The target was a phosphoesterase from Bacillota, possibly a single domain of the full protein. Its site combined strands, their neighbouring loops and the edges of helices, and the binder was a 124-residue nanobody, numbered sequentially along its chain. All structures and binding outcomes here were computed, and none was measured.

Target sequence: MRIGIISDTHIHRHSERLIEFVNRYMENVDMIIHAGDFTSIEVVNVLMKYNNFIGVFGNNDNESIRSVLRDKEILRIMGYKIGIFHGHGEGKTTLERAYDKFKEDRVDIIIFGHSHQPLITTKNKTLMLNPGSPTYKRKGRWYSYILLELKEDGINVAIKFLNK

Starting nanobody: QVQLVESGGGLVQAGDSLRLACAASGITLRKYNVGWFRQAPGKEREYIARISAYLDYAYYADSVKGRYTISRDNAKNTAYLQMNSLKPEDTANYYCAAARKLKPGQKPSGWDYWGQGTQVTVSS

Folding the sequences together gives this model.
């Protein structure tokens, strides 16, 4: 099962850039996951037109977005338990806040965002995934997203880096 | 062999309720997006509702929002469409559909498997 993971798109208007991104880079995935900070309801509505979209809201998402999405999700696919949370909040690092959100849920994989720092690492046997952003760079050189492949015998995961 | 079989259609009066079922075989429906479409005579298939794989997020076309409810029973491998406050303009052949790959879900081309349809007729 192939999952496209994005976050922190920060698109205020004109969802065409997101549609082009999905058409070009997500054509062979089963699901798209967005870990928050869309930041317009138009972006959410575009993604909701796809047959297999899952999203959580981030700290920059307004009430329109928060009325249709939750702050966290837990997903069970192919025997893997996956937590999704943007990673916003106070104190600690973004990674620590994302980890602590699911501490009692015993998840295998946590997908988060917020820092705009693409990252694949482990924490206490949990796989921690931050896709960065496919459409918005802060201090980074690259746009990015993650491709996650779930298999019965394991996981393939890759950060993809893009100039545009 | 994948099969989707709709049931529960029939003739009802305006204001009545009806519950359609979509029984699946050859796939585990929990792993699939499920959609409902309808087609009135001489018209194109119209998207009406869908439910996401795994998390059961429900989405509705504006024409049925507040009157229809989509749901799934994973133990029975069956999806449902509860239709309340039916109107004569709801008269159509109702189809369920399933898809796994990421595709636009509001168009028939976004769906891989289709049922044969069940007729709903709402008299005034």
């Amino acid at each position: 099962m192939r999952i496209g993971i994005i976050s922190d798109t920060h698109i205020h208007r004109h969802s065409e850039r997101l549609i082009e991104f999905v058409n070009r880079y997500m054509e062979n995935v089963d699901m798209i996951i967005h870990a928050g900070d869309f930041t317009s309801i138009e972006v959410v509505n575009v993604l909701m037109k796809y047959n297999n979209f899952i999203g959580v809201f981030g700290n920059n998402d307004n009430e329109s977005i928060r009325s249709v999405l939750r702050d966290k999700e837990i997903l069970r696919i192919m025997g893997y338990k996956i937590g999704i949370f943007h990673g916003h909040g106070e104190g600690k690092t973004t990674l620590e806040r994302a980890y602590d959100k699911f501490k009692e849920d015993r998840v295998d994989i946590i997908i988060f965002g917020h820092s705009h720092q693409p990252l694949i690492t482990t924490k206490n046997k949990t796989l921690m995934l931050n896709p960065g952003s496919p459409t918005y760079k802060r201090k980074g050189r690259w746009y990015s997203y993650i491709l996650l492949e779930l298999k019965e015998d394991g996981i393939n995961v890759a950060i993809k880096f893009l100039n545009k | 062999q994948v099969q989707l079989v709709e049931s529960g259609g029939g003739l009802v009066q305006a204001g009545d309720s009806l519950r359609l079922a979509c029984a699946a075989s050859g796939i585990t429906l929990r792993k699939y997006n499920v959609g409902w479409f309808r087609q009135a005579p001489g018209k194109e298939r119209e998207y009406i509702a869908r439910i996401s794989a795994y998390l059961d997020y429900a989405y509705y076309a504006d024409s049925v929002k507040g009157r229809y409810t989509i749901s799934r029973d994973n133990a029975k491998n069956t999806a449902y469409l509860q239709m309340n406050s039916l109107k004569p303009e709801d008269t159509a052949n109702y189809y369920c559909a399933a898809a796994r790959k990421l595709k636009p879900g509001q168009k028939p081309s976004g769906w891989d498997y289709w049922g044969q349809g069940t007729q709903v007729t709402v008299s005034s």

Each mutant was made from the parent, meaning the best design up to that point, and compared with it.

The first swap was A99→R in the binder's CDR3, where the alanine only grazed target N51. The mutant was classed as affinity-reducing in the prediction. It could not be placed reliably on the target, perhaps because a long, charged side chain did not fit there.

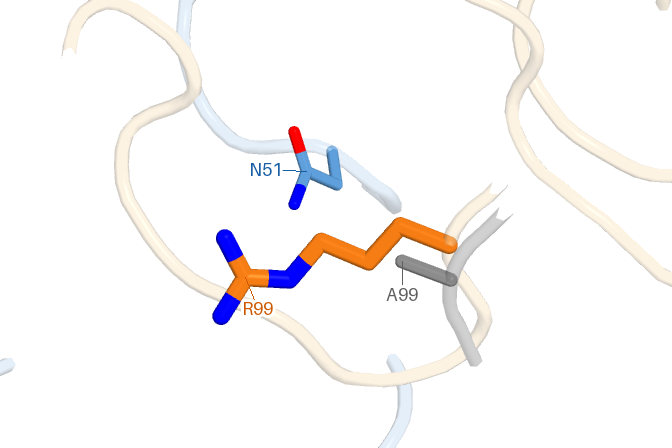
A99→R beside target N51, with the old side chain gray, the new one orange and the target blue. Throughout, dashed lines are the polar contacts of just the one model drawn; the discussion ignores those that don't recur across predictions.

L55→I changed a CDR2 leucine that lay against target I54, E73 and L75. This variant was predicted to bind better and became the parent. The isoleucine kept target I54 and L75, while binder N33 gained a hydrogen bond to target N52 and binder Y57 lost its bond to target E73. The branched side chain may have seated the loop better on these greasy strand residues.

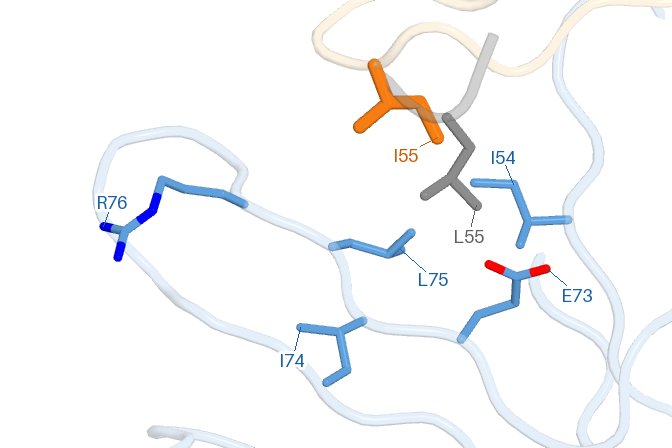
L55→I with target I54, E73 and L75.

N33→D altered a CDR1 asparagine that touched target N51 and N52 and hydrogen-bonded to the latter. Predicted affinity fell sharply. No dependable pose emerged, so it was unclear why this parent fared so poorly with a carboxylate in place of the amide.

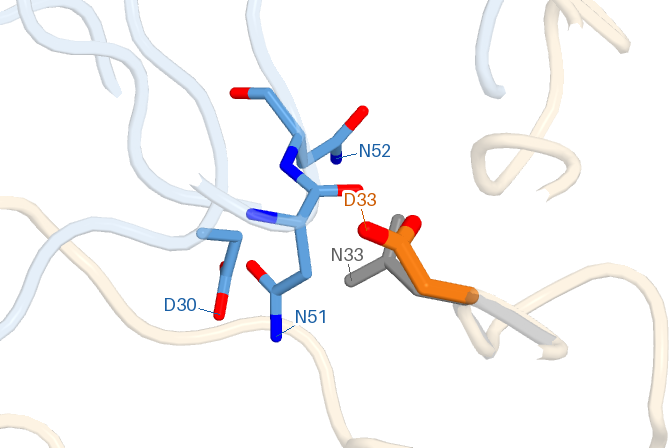
N33→D laid onto the parent's pose, near target D30, N51 and N52.

Q106→L replaced a CDR3 glutamine resting against target K49. Carrying it, the modelled complex appeared more stable, and the swap was kept. The leucine held the same contact and probably suited the lysine's hydrocarbon stem. Elsewhere, binder I55 reached target M31 and I77, and binder Y57 regained its bond to target E73.

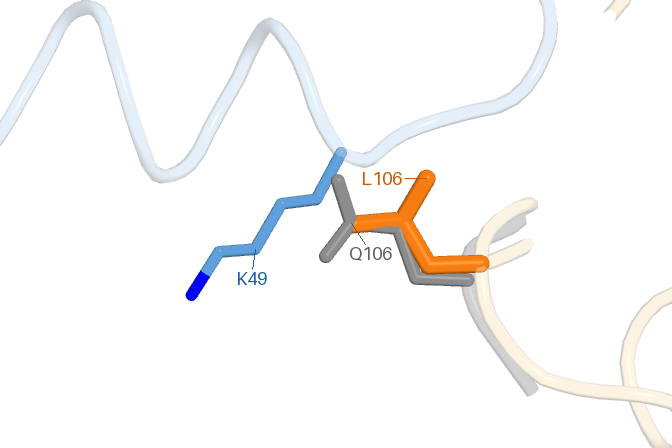
Q106→L beside target K49.

Y57→L removed that CDR2 tyrosine, which touched target I54 as well as bonding to E73. Predicted binding went up, giving a new parent. The leucine kept only the contact with target I54, suggesting that a compact hydrophobic group served better here than the ring and its hydrogen bond.

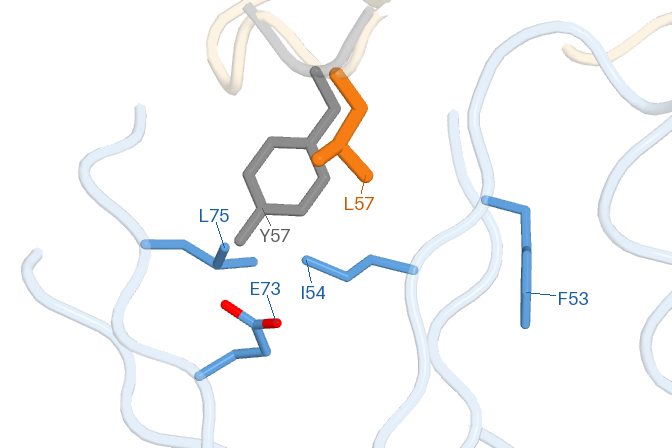
Y57→L with target F53, I54, E73 and L75.

S109→E changed a CDR3 serine with no lasting target contact. The predicted classification was affinity-neutral, and the parent stayed. The glutamate found no partner either, which likely explained the indifference.

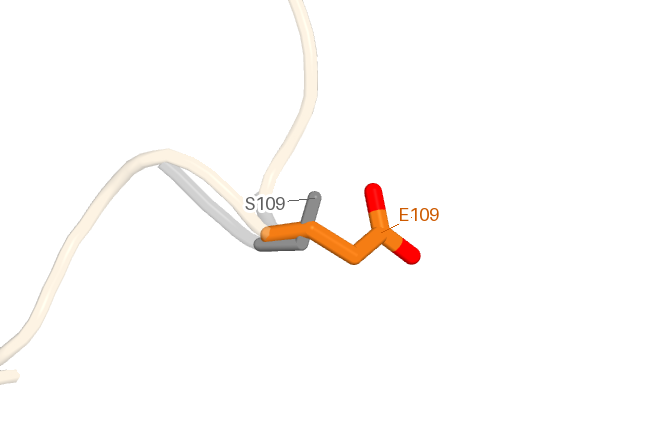
S109→E, with no target residue close enough to draw.

Y54→R replaced a CDR2 tyrosine lying across target M1, I77 and M78. This variant was expected to bind much worse. The arginine retained only target M1, and its charged tip was probably a poor substitute for a ring on this hydrophobic patch.

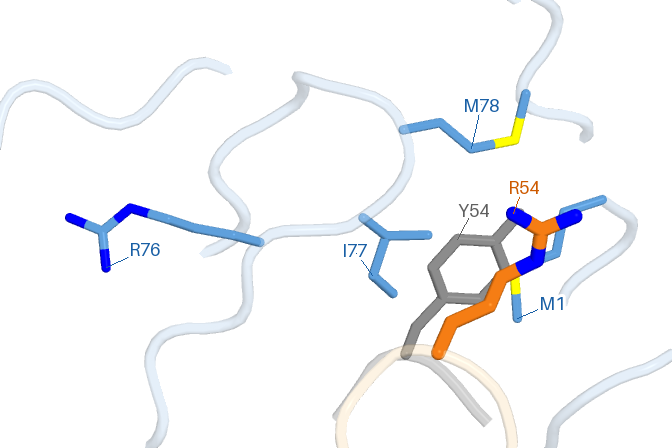
Y54→R with target M1, R76, I77 and M78.

N33→S shortened the CDR1 residue that touched target N51 and bonded to N52. Predicted affinity dropped steeply. The serine still touched target N51 and bonded to its backbone, but lost N52, perhaps being too short to reach it.

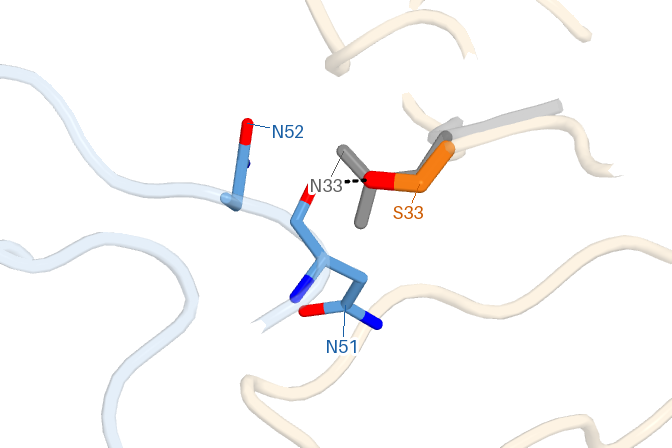
N33→S with target N51 and N52.

N33→Y put a large ring in the same spot beside target N51 and N52. The computed complex appeared far less stable than the parent's. Its pose was uncertain, and crowding at the target's loop was a possible cause.

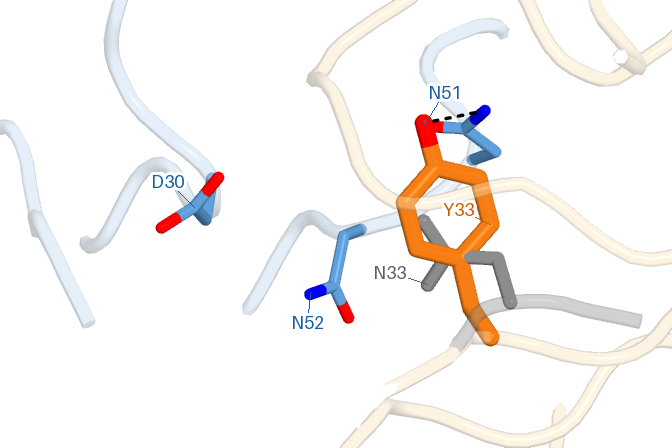
N33→Y near target D30, N51 and N52.

A53→Y enlarged a CDR2 alanine whose backbone hydrogen-bonded to target N52. Predicted binding went far down. No convincing placement was found, and so close a backbone approach may have left little room for a ring.

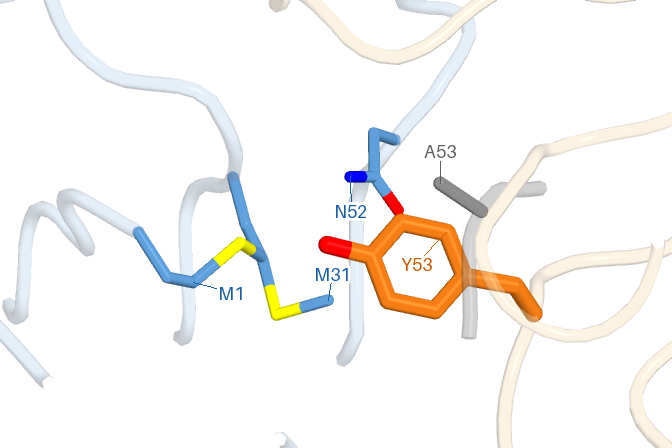
A53→Y near target M1, M31 and N52.

The next mutant combined R30→N in CDR1, S52→T in CDR2 and P104→S in CDR3. The arginine had brushed target R76, the serine had touched target N52, and the proline had leaned on target Y50. The set was classed as affinity-reducing by prediction. Binder T52 kept its contact, but N30 had no steady partner, S104 only skimmed the target, and binder Y59 lost target M48. Losing the proline's fit against the tyrosine may have mattered, though no swap was isolated.

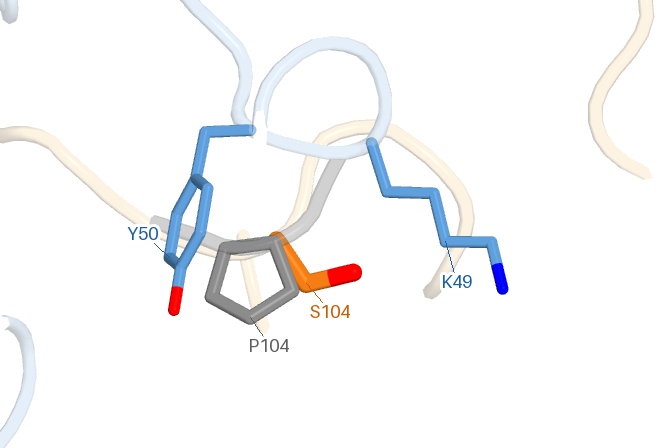
P104→S with target K49 and Y50.

N33→G, Y54→L and L102→P came together. Binder N33 had met target N51 and N52, and binder Y54 the M1, I77 and M78 patch. In CDR3, L102 had nestled among target V29, D30, M31, I32, Y50 and N52, with a backbone hydrogen bond to V29. The variant was predicted to bind far worse and had no trustworthy pose. Proline cannot donate a backbone hydrogen bond, but any of the swaps could have been responsible.

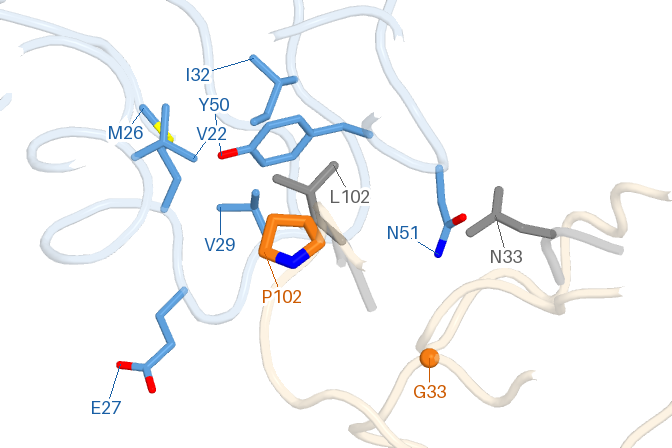
L102→P and N33→G with target V22, V29, I32, Y50 and N51.

Another mutant joined L57→Y, L102→E and W111→T. Binder L57 had touched target I54, L102 had occupied the pocket around target V29 and I32, and W111 in CDR3 had grazed target N51. Predicted affinity plunged, and the binder could not be placed with confidence. A carboxylate in a greasy pocket beside target D30 was a plausible cause, although it was not tested alone.

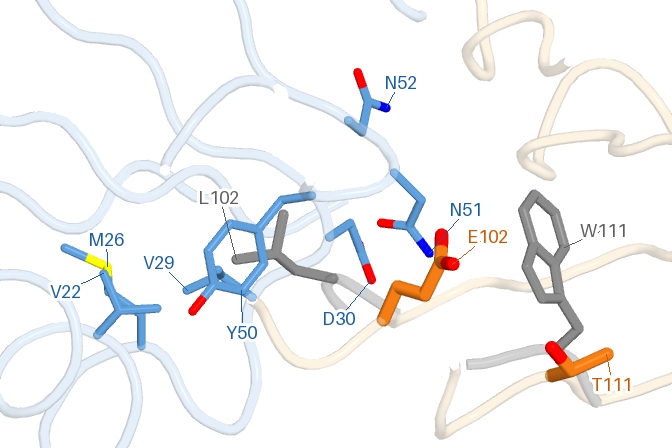
L102→E and W111→T laid onto the parent's pose, near target V29, D30, Y50 and N51.

N33→Y was then combined with Y54→F and R100→K. The old residues had contacted target N51 and N52, the patch around target I77 and, through a salt bridge from CDR3, target D30, respectively. The modelled complex appeared much less stable. Binder Y33 did reach target N51 and N52, and F54 kept target M1 and I77, but the salt bridges from binder positions 100 and 101 to target D30 vanished. Since N33→Y had already scored poorly alone, the other swaps could not be judged.

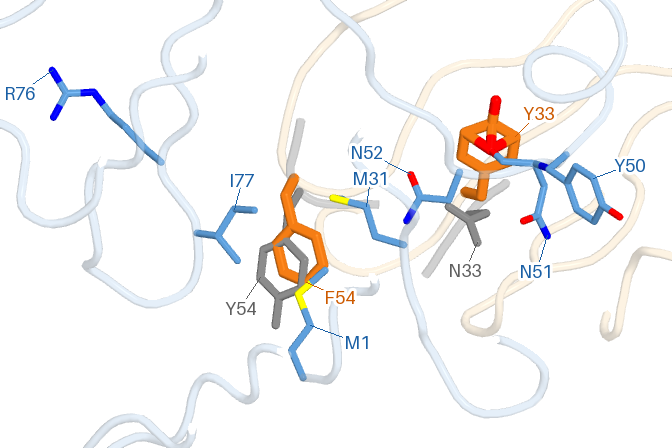
Y54→F and N33→Y with target M1, N51, N52 and I77.

Y54→D placed a short acid where the tyrosine had covered target M1, I77 and M78. Predicted binding fell a long way. The aspartate merely brushed target M1 and R76, and binder R100 lost its salt bridge to target D30. As with arginine, the likely problem was leaving a hydrophobic surface uncovered.

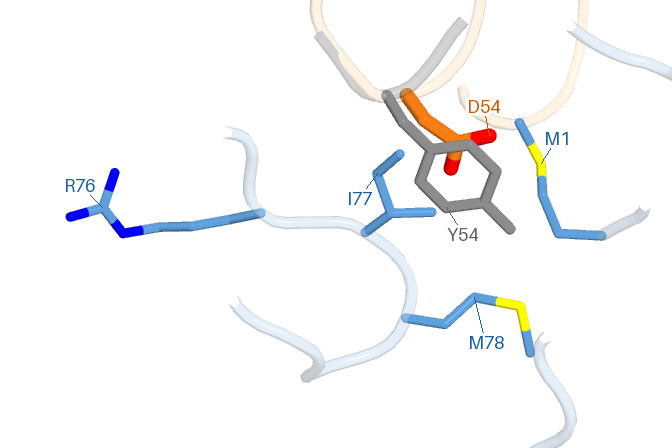
Y54→D with target M1, R76, I77 and M78.

N33→D, L102→F and K107→A were made together. Binder N33 had contacted target N51 and N52, L102 had sat in the pocket by target V29, and K107 in CDR3 had no regular partner. The predicted classification was affinity-enhancing, and this mutant became the parent.

Binder F102 reached target V22 and made backbone hydrogen bonds with both V29 and D30. Binder D33 touched target N51 and bonded to the backbone of N52, while A107 stayed out of contact. Fuller occupation of the pocket was a reasonable explanation, but the credit belonged to the set. Because N33→D alone had done so poorly in an earlier parent, its effect seemed to depend on the surrounding sequence.

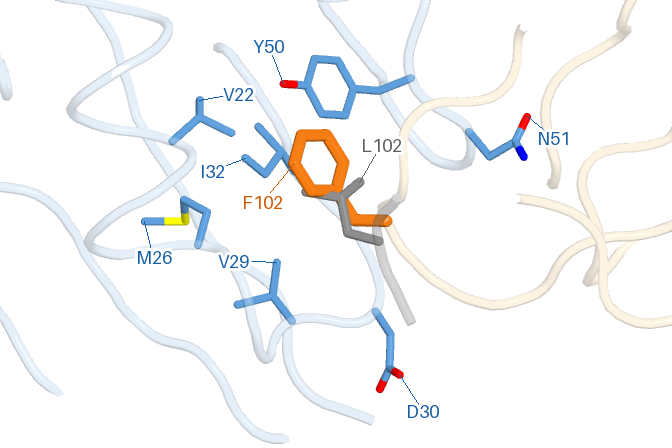
L102→F with target V22, M26, V29, D30, I32 and Y50.

A99→N changed the CDR3 alanine, which now touched target N51 and bonded through its backbone to target N52. This variant was predicted to bind much worse. The asparagine kept target N51 but lost the bond to N52, and binder F102 lost its backbone bond to target V29. As with arginine here, extra bulk probably disturbed the loop's seating.

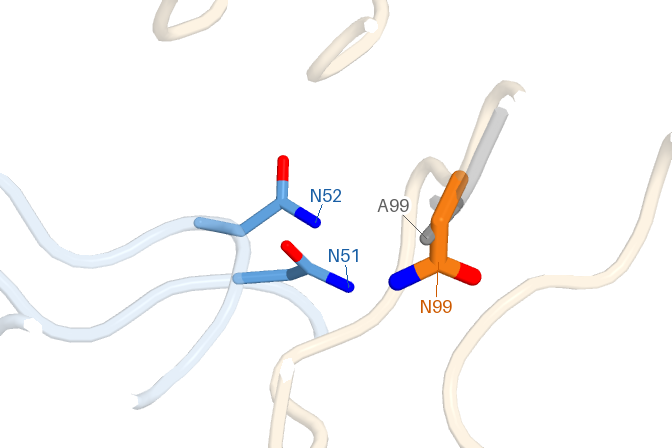
A99→N with target N51 and N52.

The best design therefore carried N33→D, L55→I, Y57→L, L102→F, Q106→L and K107→A. It was predicted to bind far better than the starting nanobody, and its interface was modelled with confidence.

Final nanobody: QVQLVESGGGLVQAGDSLRLACAASGITLRKYDVGWFRQAPGKEREYIARISAYIDLAYYADSVKGRYTISRDNAKNTAYLQMNSLKPEDTANYYCAAARKFKPGLAPSGWDYWGQGTQVTVSS

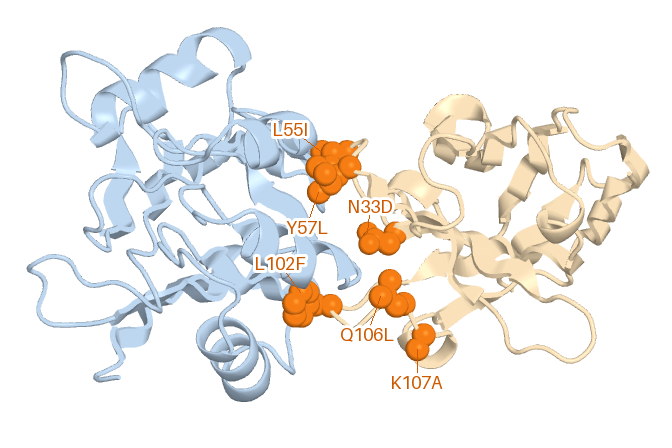
The final complex, with the target pale blue, the binder pale orange and the changed side chains as orange spheres.

Overall, the predictions favored hydrophobic side chains on either side of a closely fitted polar centre. In the binder's CDR3, that meant phenylalanine at 102 in the pocket of target V22, V29, M31, I32 and Y50, proline at 104 against target Y50, and leucine at 106 along target K49. In CDR2, it meant tyrosine at 54 over target I77, isoleucine at 55 against target I54, and leucine at 57, which ended up among target M48, F53, V68 and L69.

At the centre, target N51 and N52 were best met by small alanines at binder 53 and 99, with their backbone hydrogen bonds intact. Binder 33 favored asparagine, or aspartate in the company of F102 and A107, and binder K101 supplied a salt bridge to target D30. The predictions argued against charge at binder 54, larger side chains at 53 or 99, and serine or tyrosine at 33. Proline and glutamate at 102 also looked unfavorable, though they were seen only in combinations.